# A nanobody against aminoacyl-tRNA hydrolase

A valine on a β-strand of aminoacyl-tRNA hydrolase from Actinomycetes marked the centre of this site, offering both a hydrophobic side chain and a backbone open to hydrogen bonding. All structures and outcomes here were computed by structure prediction, and binding was never measured.

Target sequence: MSGTQFGTEGESLSDAAVVTIEVSPLIAMTSGKLTAQCGHAAQLAWDLMDRSARERWRSDGFRVRVEHPDAVTWAATRRPVSVVDAGFTELDGPTETTRAHWAR

Starting nanobody sequence: QVQLVESGGGLVQAGGSLRLSCTASGRTFSIYEIAWFRQAPGKERDRVSAIKWSSGSTWYHDSVKGRFTISRDNAKNTVYLQMNSLKPEDTAVYYCAAYVPINGNPDTLSRYWGQGTQVTVSS

In silico complex, binder last:
Amino acid sequence: MSGTQFGTEGESLSDAAVVTIEVSPLIAMTSGKLTAQCGHAAQLAWDLMDRSARERWRSDGFRVRVEHPDAVTWAATRRPVSVVDAGFTELDGPTETTRAHWAR
Amino acid sequence: QVQLVESGGGLVQAGGSLRLSCTASGRTFSIYEIAWFRQAPGKERDRVSAIKWSSGSTWYHDSVKGRFTISRDNAKNTVYLQMNSLKPEDTAVYYCAAYVPINGNPDTLSRYWGQGTQVTVSS
């Protein structure tokens, strides 16, 4: 589903989107790959949400806000959704691409 | 969804041993891989060892090879980390993580964390 807010990154987001997707600053992705990974993050957010969070997100029109945290913030942050891509070249294992979290 | 519970942490003297357990519940048939990570204060969470759920193939970070052994008991949905010859630098909170394919496709995985168990190795 198309809940992504690409092209709206300059807006105030205190009341704009229930779901936030964060993109790893540690890897480079093509726009197509990024879109697919954000889709995966949104799908997992839905799967993990309780009933009330799902109802809020549906009422919000399934919007997402996409953020690009810096490396320090990324390293210090944990989110309920973590998407990992096994297709990236990685000597130590799969590479995390995106995360998601949502307002209560 | 997959839930993970770690156990087996504690205080041990250098040279000693501990066995950590990570028990999975929920959609455990979906798990592709279980990994152990550790995080010492002020440091990043580092990948220590991993085991593929079905094949049993294992991986170890160089710093623990020969001292740590990862294994699984699929009947109990449990992965073990046997830690021998422990050193003070092994002191950390140990976390297990489960990797689950999204839509059954192993190219992209979701990752689920346990709550962690403290391991403290004294001199």

Residues are numbered sequentially along each chain, without an antibody numbering scheme.

Initially, the binder's CDR3 loop ran alongside that strand, with D107, L109 and R111 making backbone hydrogen bonds to target A86, V84 and S82, respectively. R111 also formed a salt bridge with target E96. Binder I102, N103, T108 and S110 faced the target helix bearing H40, Q43 and L44, while framework residues reached target D47, L48 and R78. Each candidate was built from, and compared with, the best design so far, called the reference.

## CDR3 and the neighbouring CDR1

I102F, in CDR3, ranked worse than the starting design and was dropped. The isoleucine had rested against target H40 and L44, whereas the candidate could not be placed reliably. The larger ring may have fitted poorly in this version of the loop.

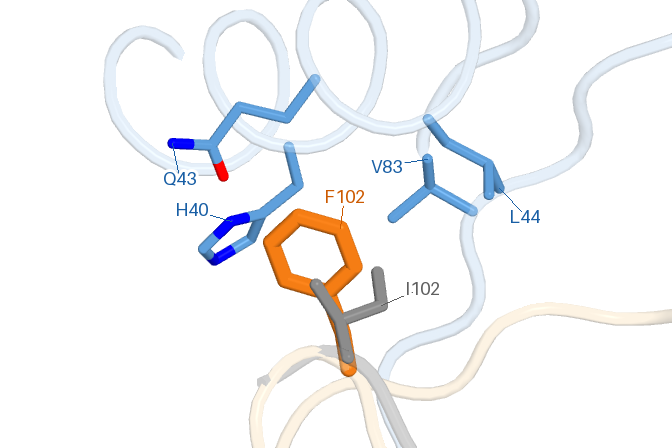
Binder swap I102F, with the old side chain gray, the new one orange, and target H40, Q43, L44 and V83 blue. Dashes in these pictures mark polar contacts in a single prediction; a bond that most other predictions lack is treated as absent in the text.

Y99D with D107N, both in CDR3, scored above the starting design and became the reference. Y99 had lain against target V84, while the smaller D99 only grazed V84 and P94. N107 kept the backbone bond to target A86. Binder L109 gained packing against V84, and R111 lost its salt bridge. Less bulk at 99 or a neutral residue at 107 may have let the loop settle, but neither swap was tested alone.

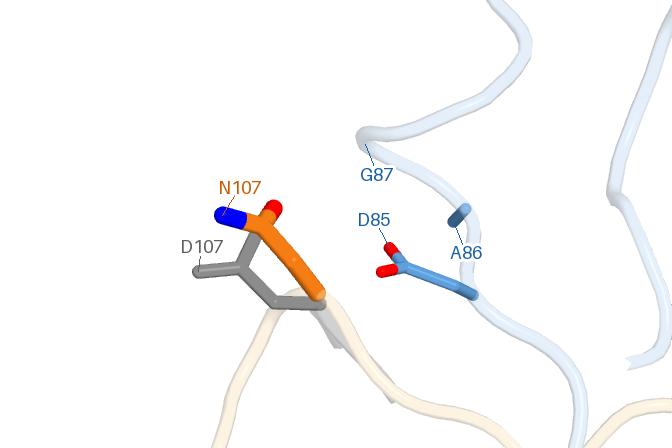
D107N beside target D85, A86 and G87.

L109I, in CDR3, scored far below the reference and was discarded. The leucine had bonded to the backbone of target V84 and nestled against V84 and A86; with isoleucine, the binder's position became uncertain. Isoleucine is similarly hydrophobic but branches closer to the backbone, which suggests that shape mattered here.

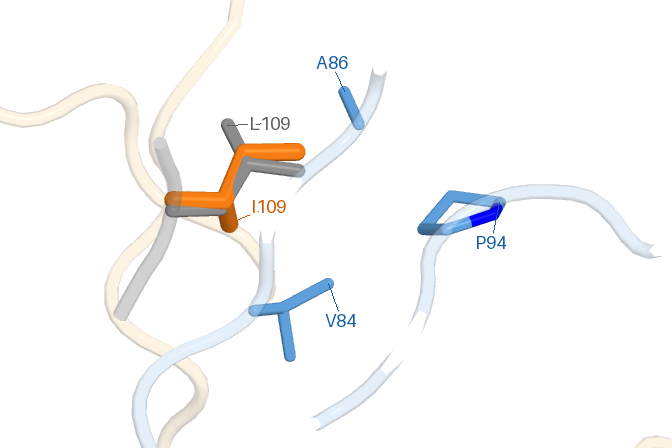
L109I with target V84, A86 and P94.

F29S in CDR1, combined with T108I in CDR3, ranked far worse, and the reference stood. F29 had made no lasting target contact, and T108 had leaned on target H40. No dependable complex emerged. Removing an aromatic residue can loosen a nanobody's own loop packing, but this comparison could not separate the swaps.

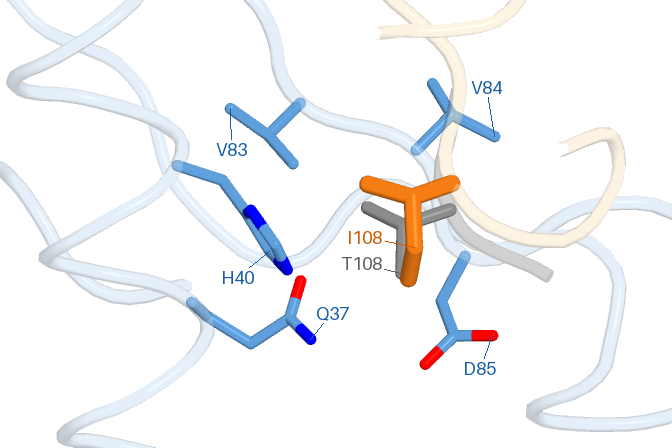
T108I among target Q37, H40, V83, V84 and D85.

D99V, in CDR3, fell far below the reference and was not kept. The aspartate had only brushed target V84 and P94, yet valine left the binder without a well-defined placement. Such slight contacts did not explain so large a loss.

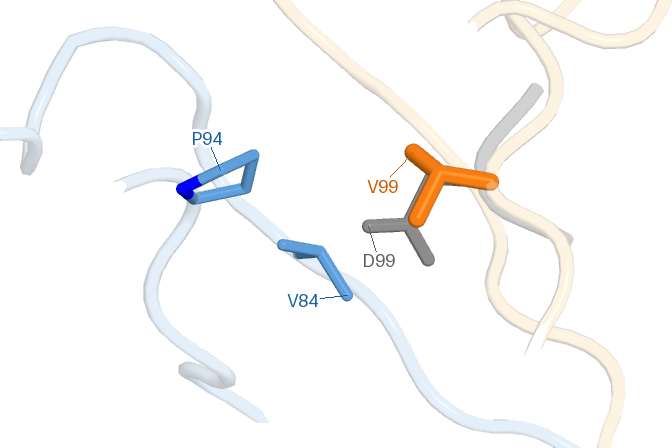
D99V near target V84 and P94.

I102F with N103S, both in CDR3, ranked about level with the reference, which was retained. F102 kept the contacts with target H40 and L44 and added Q43, while framework Y95 gained a hydrogen bond and packing with target R78. In this background, neither asparagine nor serine at 103 engaged the target consistently. The added contacts brought no net advantage.

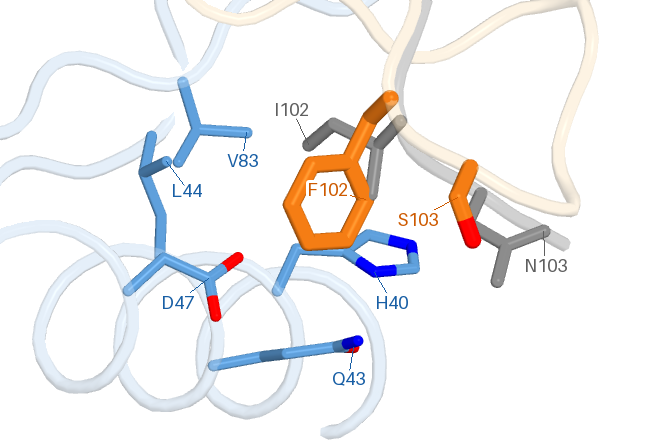
I102F and N103S with target H40, Q43, L44 and D47.

D99E, in CDR3, scored below the reference and was set aside. Glutamate preserved both the negative charge and the marginal contact with target V84 and P94. The contacts thus gave no explanation, although the valine and glutamate results together suggest a preference for a short, polar side chain.

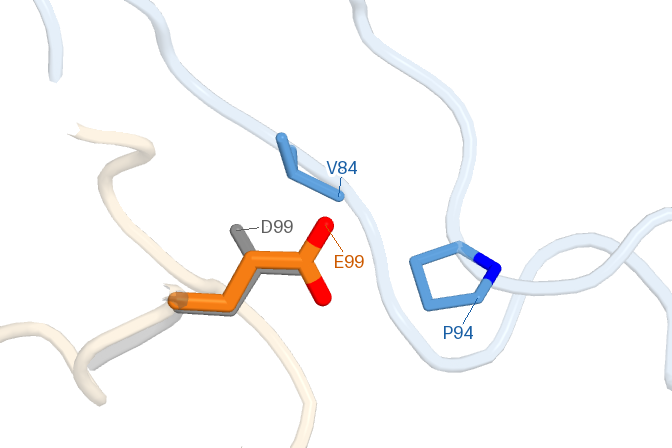
D99E near target V84 and P94.

E33Q in CDR1 and R111W in CDR3 together ranked far worse and were rejected. E33 had skimmed target P94, while R111 had bonded to the backbone of target S82 and lain across V84. The candidate had no reliable arrangement on the target. A bulky indole may have disturbed the strand pairing, although the lost charge at 33 could also have contributed.

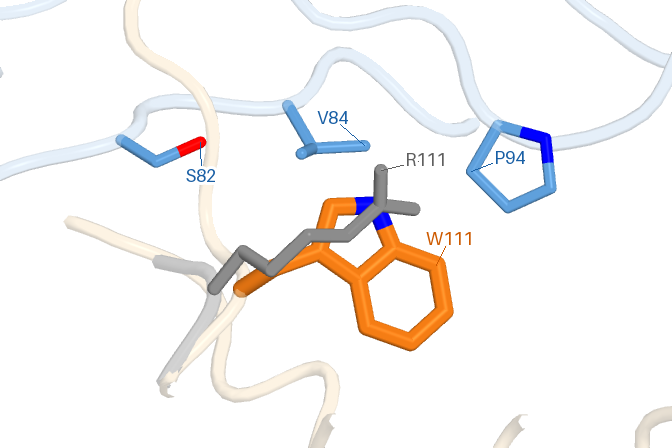
R111W laid onto the earlier design's pose, with target S82, V84 and P94.

## CDR3 between the target's strand and helix

N103S with T108I, both in CDR3, ranked better, and both swaps were carried forward. S103 made a faint contact with target Q43, where N103 had held none steadily. I108 retained target H40 and also reached D85, plausibly because its larger nonpolar side chain filled more space between helix and strand. Framework E44 and R47 gained contacts with target L26 and P94, respectively. Since T108I was accommodated here, F29S became the likelier cause of the earlier loss.

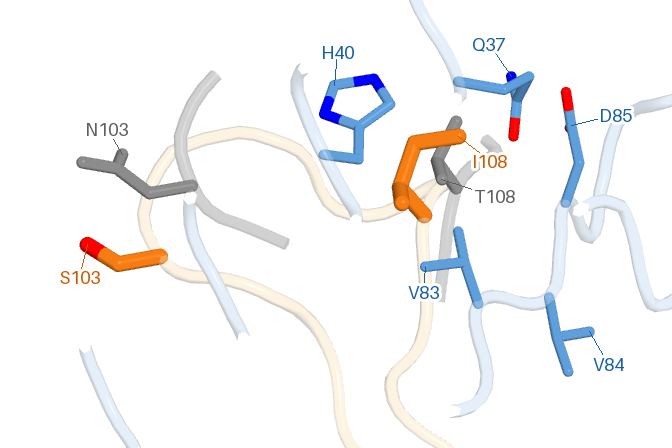
T108I and N103S with target Q37, H40, V83, V84 and D85.

S110D, in CDR3, scored far below the new reference, so serine stayed. It had sat against target L44, between binder residues that paired with the strand. With aspartate, the complex was poorly defined, possibly reflecting the cost of burying a charge beside a leucine.

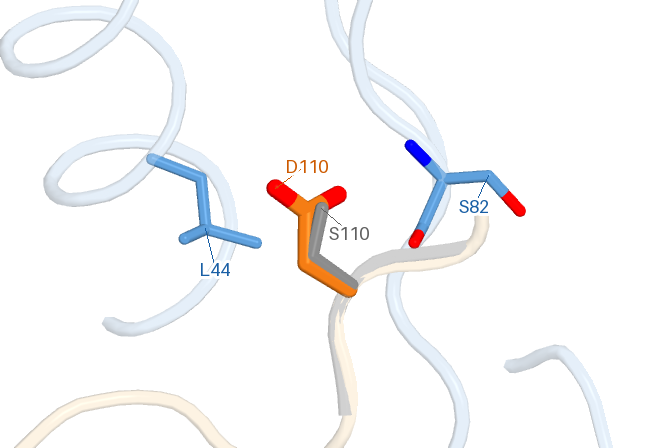
S110D beside target L44 and S82.

The CDR3 pair N107V and R111L ranked far worse and was dropped. The replaced residues had tied the ends of the paired stretch to target A86 and S82, and the candidate could not be positioned with confidence. Those bonds used backbone atoms, but side chains influence backbone shape, so either swap could have disrupted them.

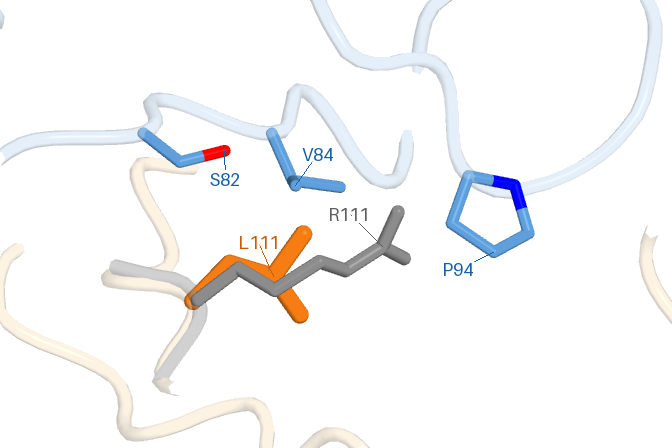
R111L laid onto the earlier design's pose, with target S82, V84 and P94.

I108A with L109V, also in CDR3, came in far below the reference and was discarded. I108 had contacted target H40 and D85, and L109 had engaged target V84 through both packing and a backbone bond. The candidate gave no trustworthy placement. Both swaps removed hydrophobic bulk, and valine shares the early branching of the isoleucine tried at 109, so either may have been responsible.

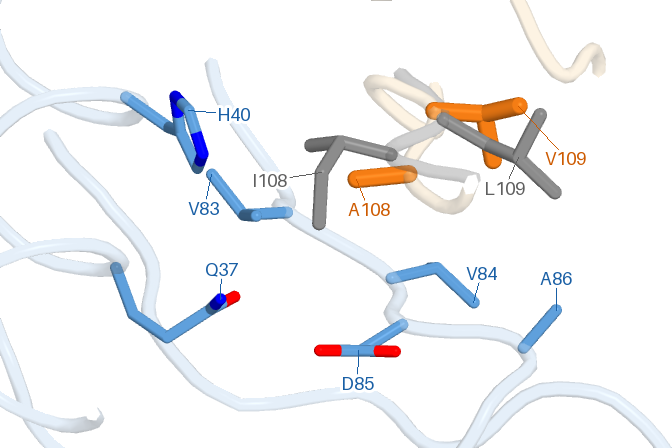
I108A and L109V with target H40, V84, D85 and A86.

I102F, applied alone to the current CDR3, scored above the reference and replaced it. The ring kept isoleucine's contacts with target H40 and L44 and extended to Q43. Binder E44 and N107 gained packing with target A75 and A86, respectively. Binder R47 exchanged its contact with target P94 for a hydrogen bond to the backbone of target D92, and binder Q1 lost contact with target L48.

The value of phenylalanine therefore appeared to depend on the surrounding loop. This candidate differed from the earlier I102F and N103S candidate only by T108I, which supports a benefit from I108, perhaps because it and F102 met the same target histidine.

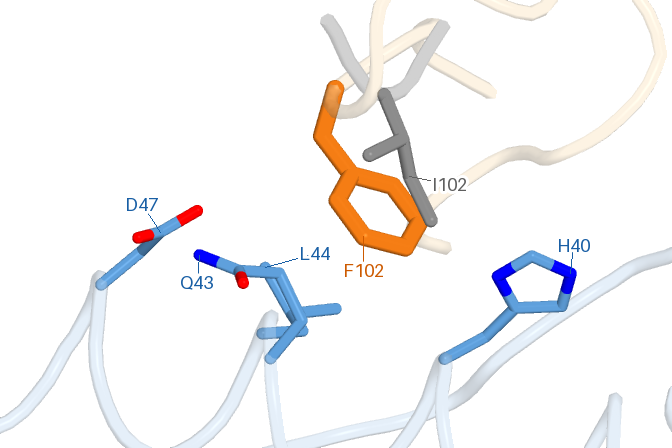
I102F against target H40, Q43, L44 and D47.

## The interface rim and the surface around target L44

P101R, in CDR3, ranked better and gave the next reference. Neither proline nor arginine made a persistent target contact, and framework Q39 lost a hydrogen bond to the backbone of target A75. The contacts did not account for the gain; altered loop flexibility or charge was one possibility.

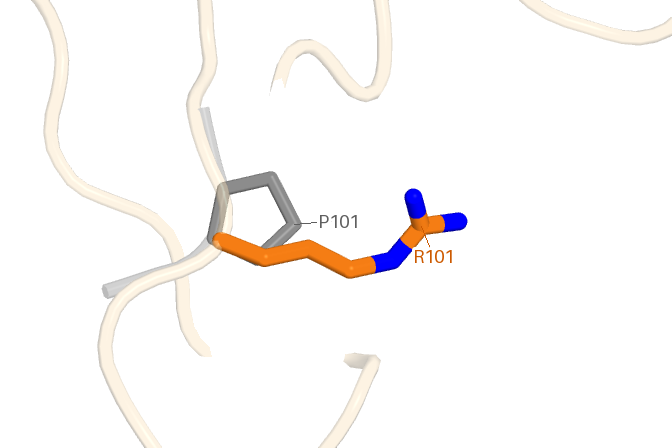
P101R, with no target residue close enough to be drawn.

S55D, in CDR2, scored about the same as the reference and was not adopted. Neither residue held a contact with the target, consistent with a position outside the interface that could tolerate a charge.

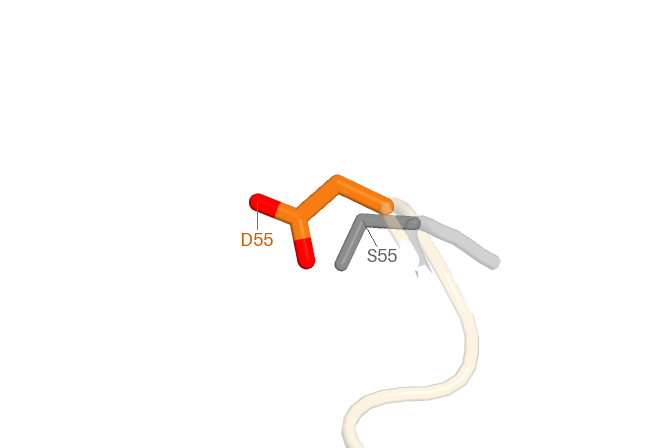
S55D, with no target residue near enough to appear.

R111H with Y112V, at the end of CDR3, ranked far worse, leaving the reference unchanged. R111 had paired with target S82 and covered V84, while Y112 had lightly touched target L44 and L48. The candidate's position on the target was uncertain. Every candidate lacking R111 had now fared badly, suggesting a role for its long, flexible side chain, but each had also carried a second swap.

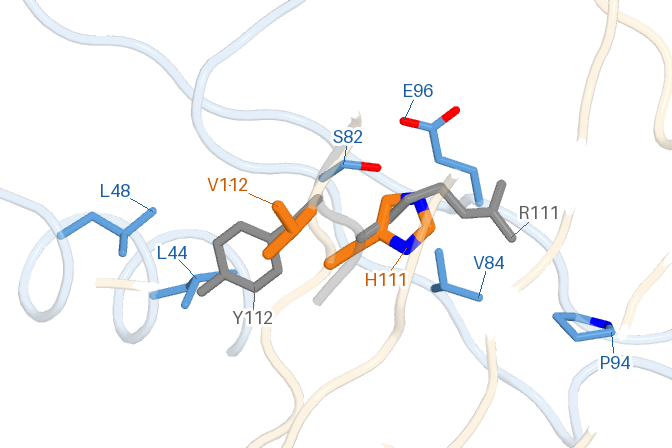
R111H and Y112V laid onto the earlier design's pose, with target L44, L48, S82 and V84.

F102L, in CDR3, scored below the reference and was not kept. Phenylalanine had contacted target Q43 and L44 in this reference, whereas leucine reached only L44, and binder N107 lost its contact with target G87. In this loop, the broad ring apparently covered the helix better than a smaller aliphatic side chain.

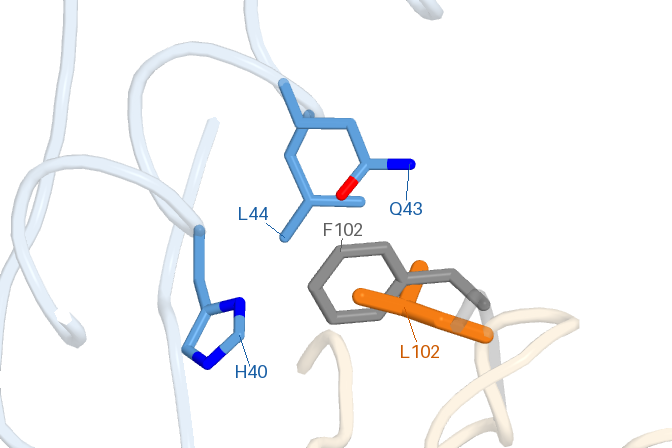
F102L beside target H40, Q43 and L44.

## The whole interface

The best design carried Y99D, P101R, I102F, N103S, D107N and T108I. It ranked far better than the starting design, and its interface was predicted with moderate confidence.

Final nanobody sequence: QVQLVESGGGLVQAGGSLRLSCTASGRTFSIYEIAWFRQAPGKERDRVSAIKWSSGSTWYHDSVKGRFTISRDNAKNTVYLQMNSLKPEDTAVYYCAADVRFSGNPNILSRYWGQGTQVTVSS

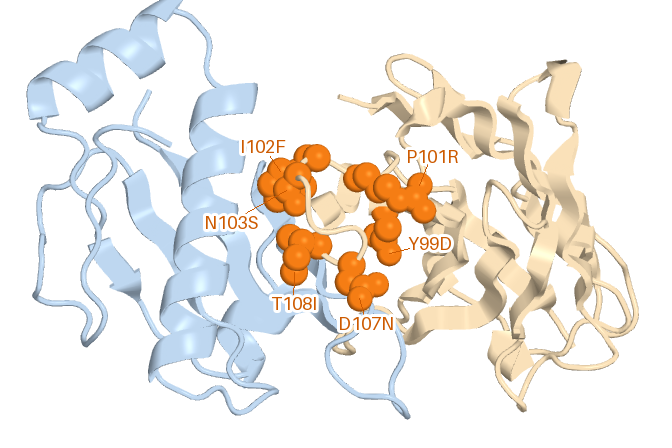
The final complex, with the target pale blue, the binder pale orange, and side chains that differ from the start as orange spheres.

The predictions favored a CDR3 whose backbone at 107, 109 and 111 paired with target A86, V84 and S82. Along that stretch, they favored isoleucine at 108 against target H40 and D85, leucine at 109 against target V84, and a small, neutral serine at 110 beside target L44. Asparagine at 107 and arginine at 111 belonged to the preferred pattern, although neither was tested alone. Phenylalanine at 102 suited target Q43 and L44, but only after other loop positions had changed. Aspartate at 99 and arginine at 101 were preferred despite little or no target contact, and the framework added contacts with target L48, A75 and R78.

The predictions disfavored β-branching at binder position 109, a negative charge at 110, and valine or glutamate at 99. They also argued against the paired swaps that shrank 108 and 109, replaced R111 or removed F29.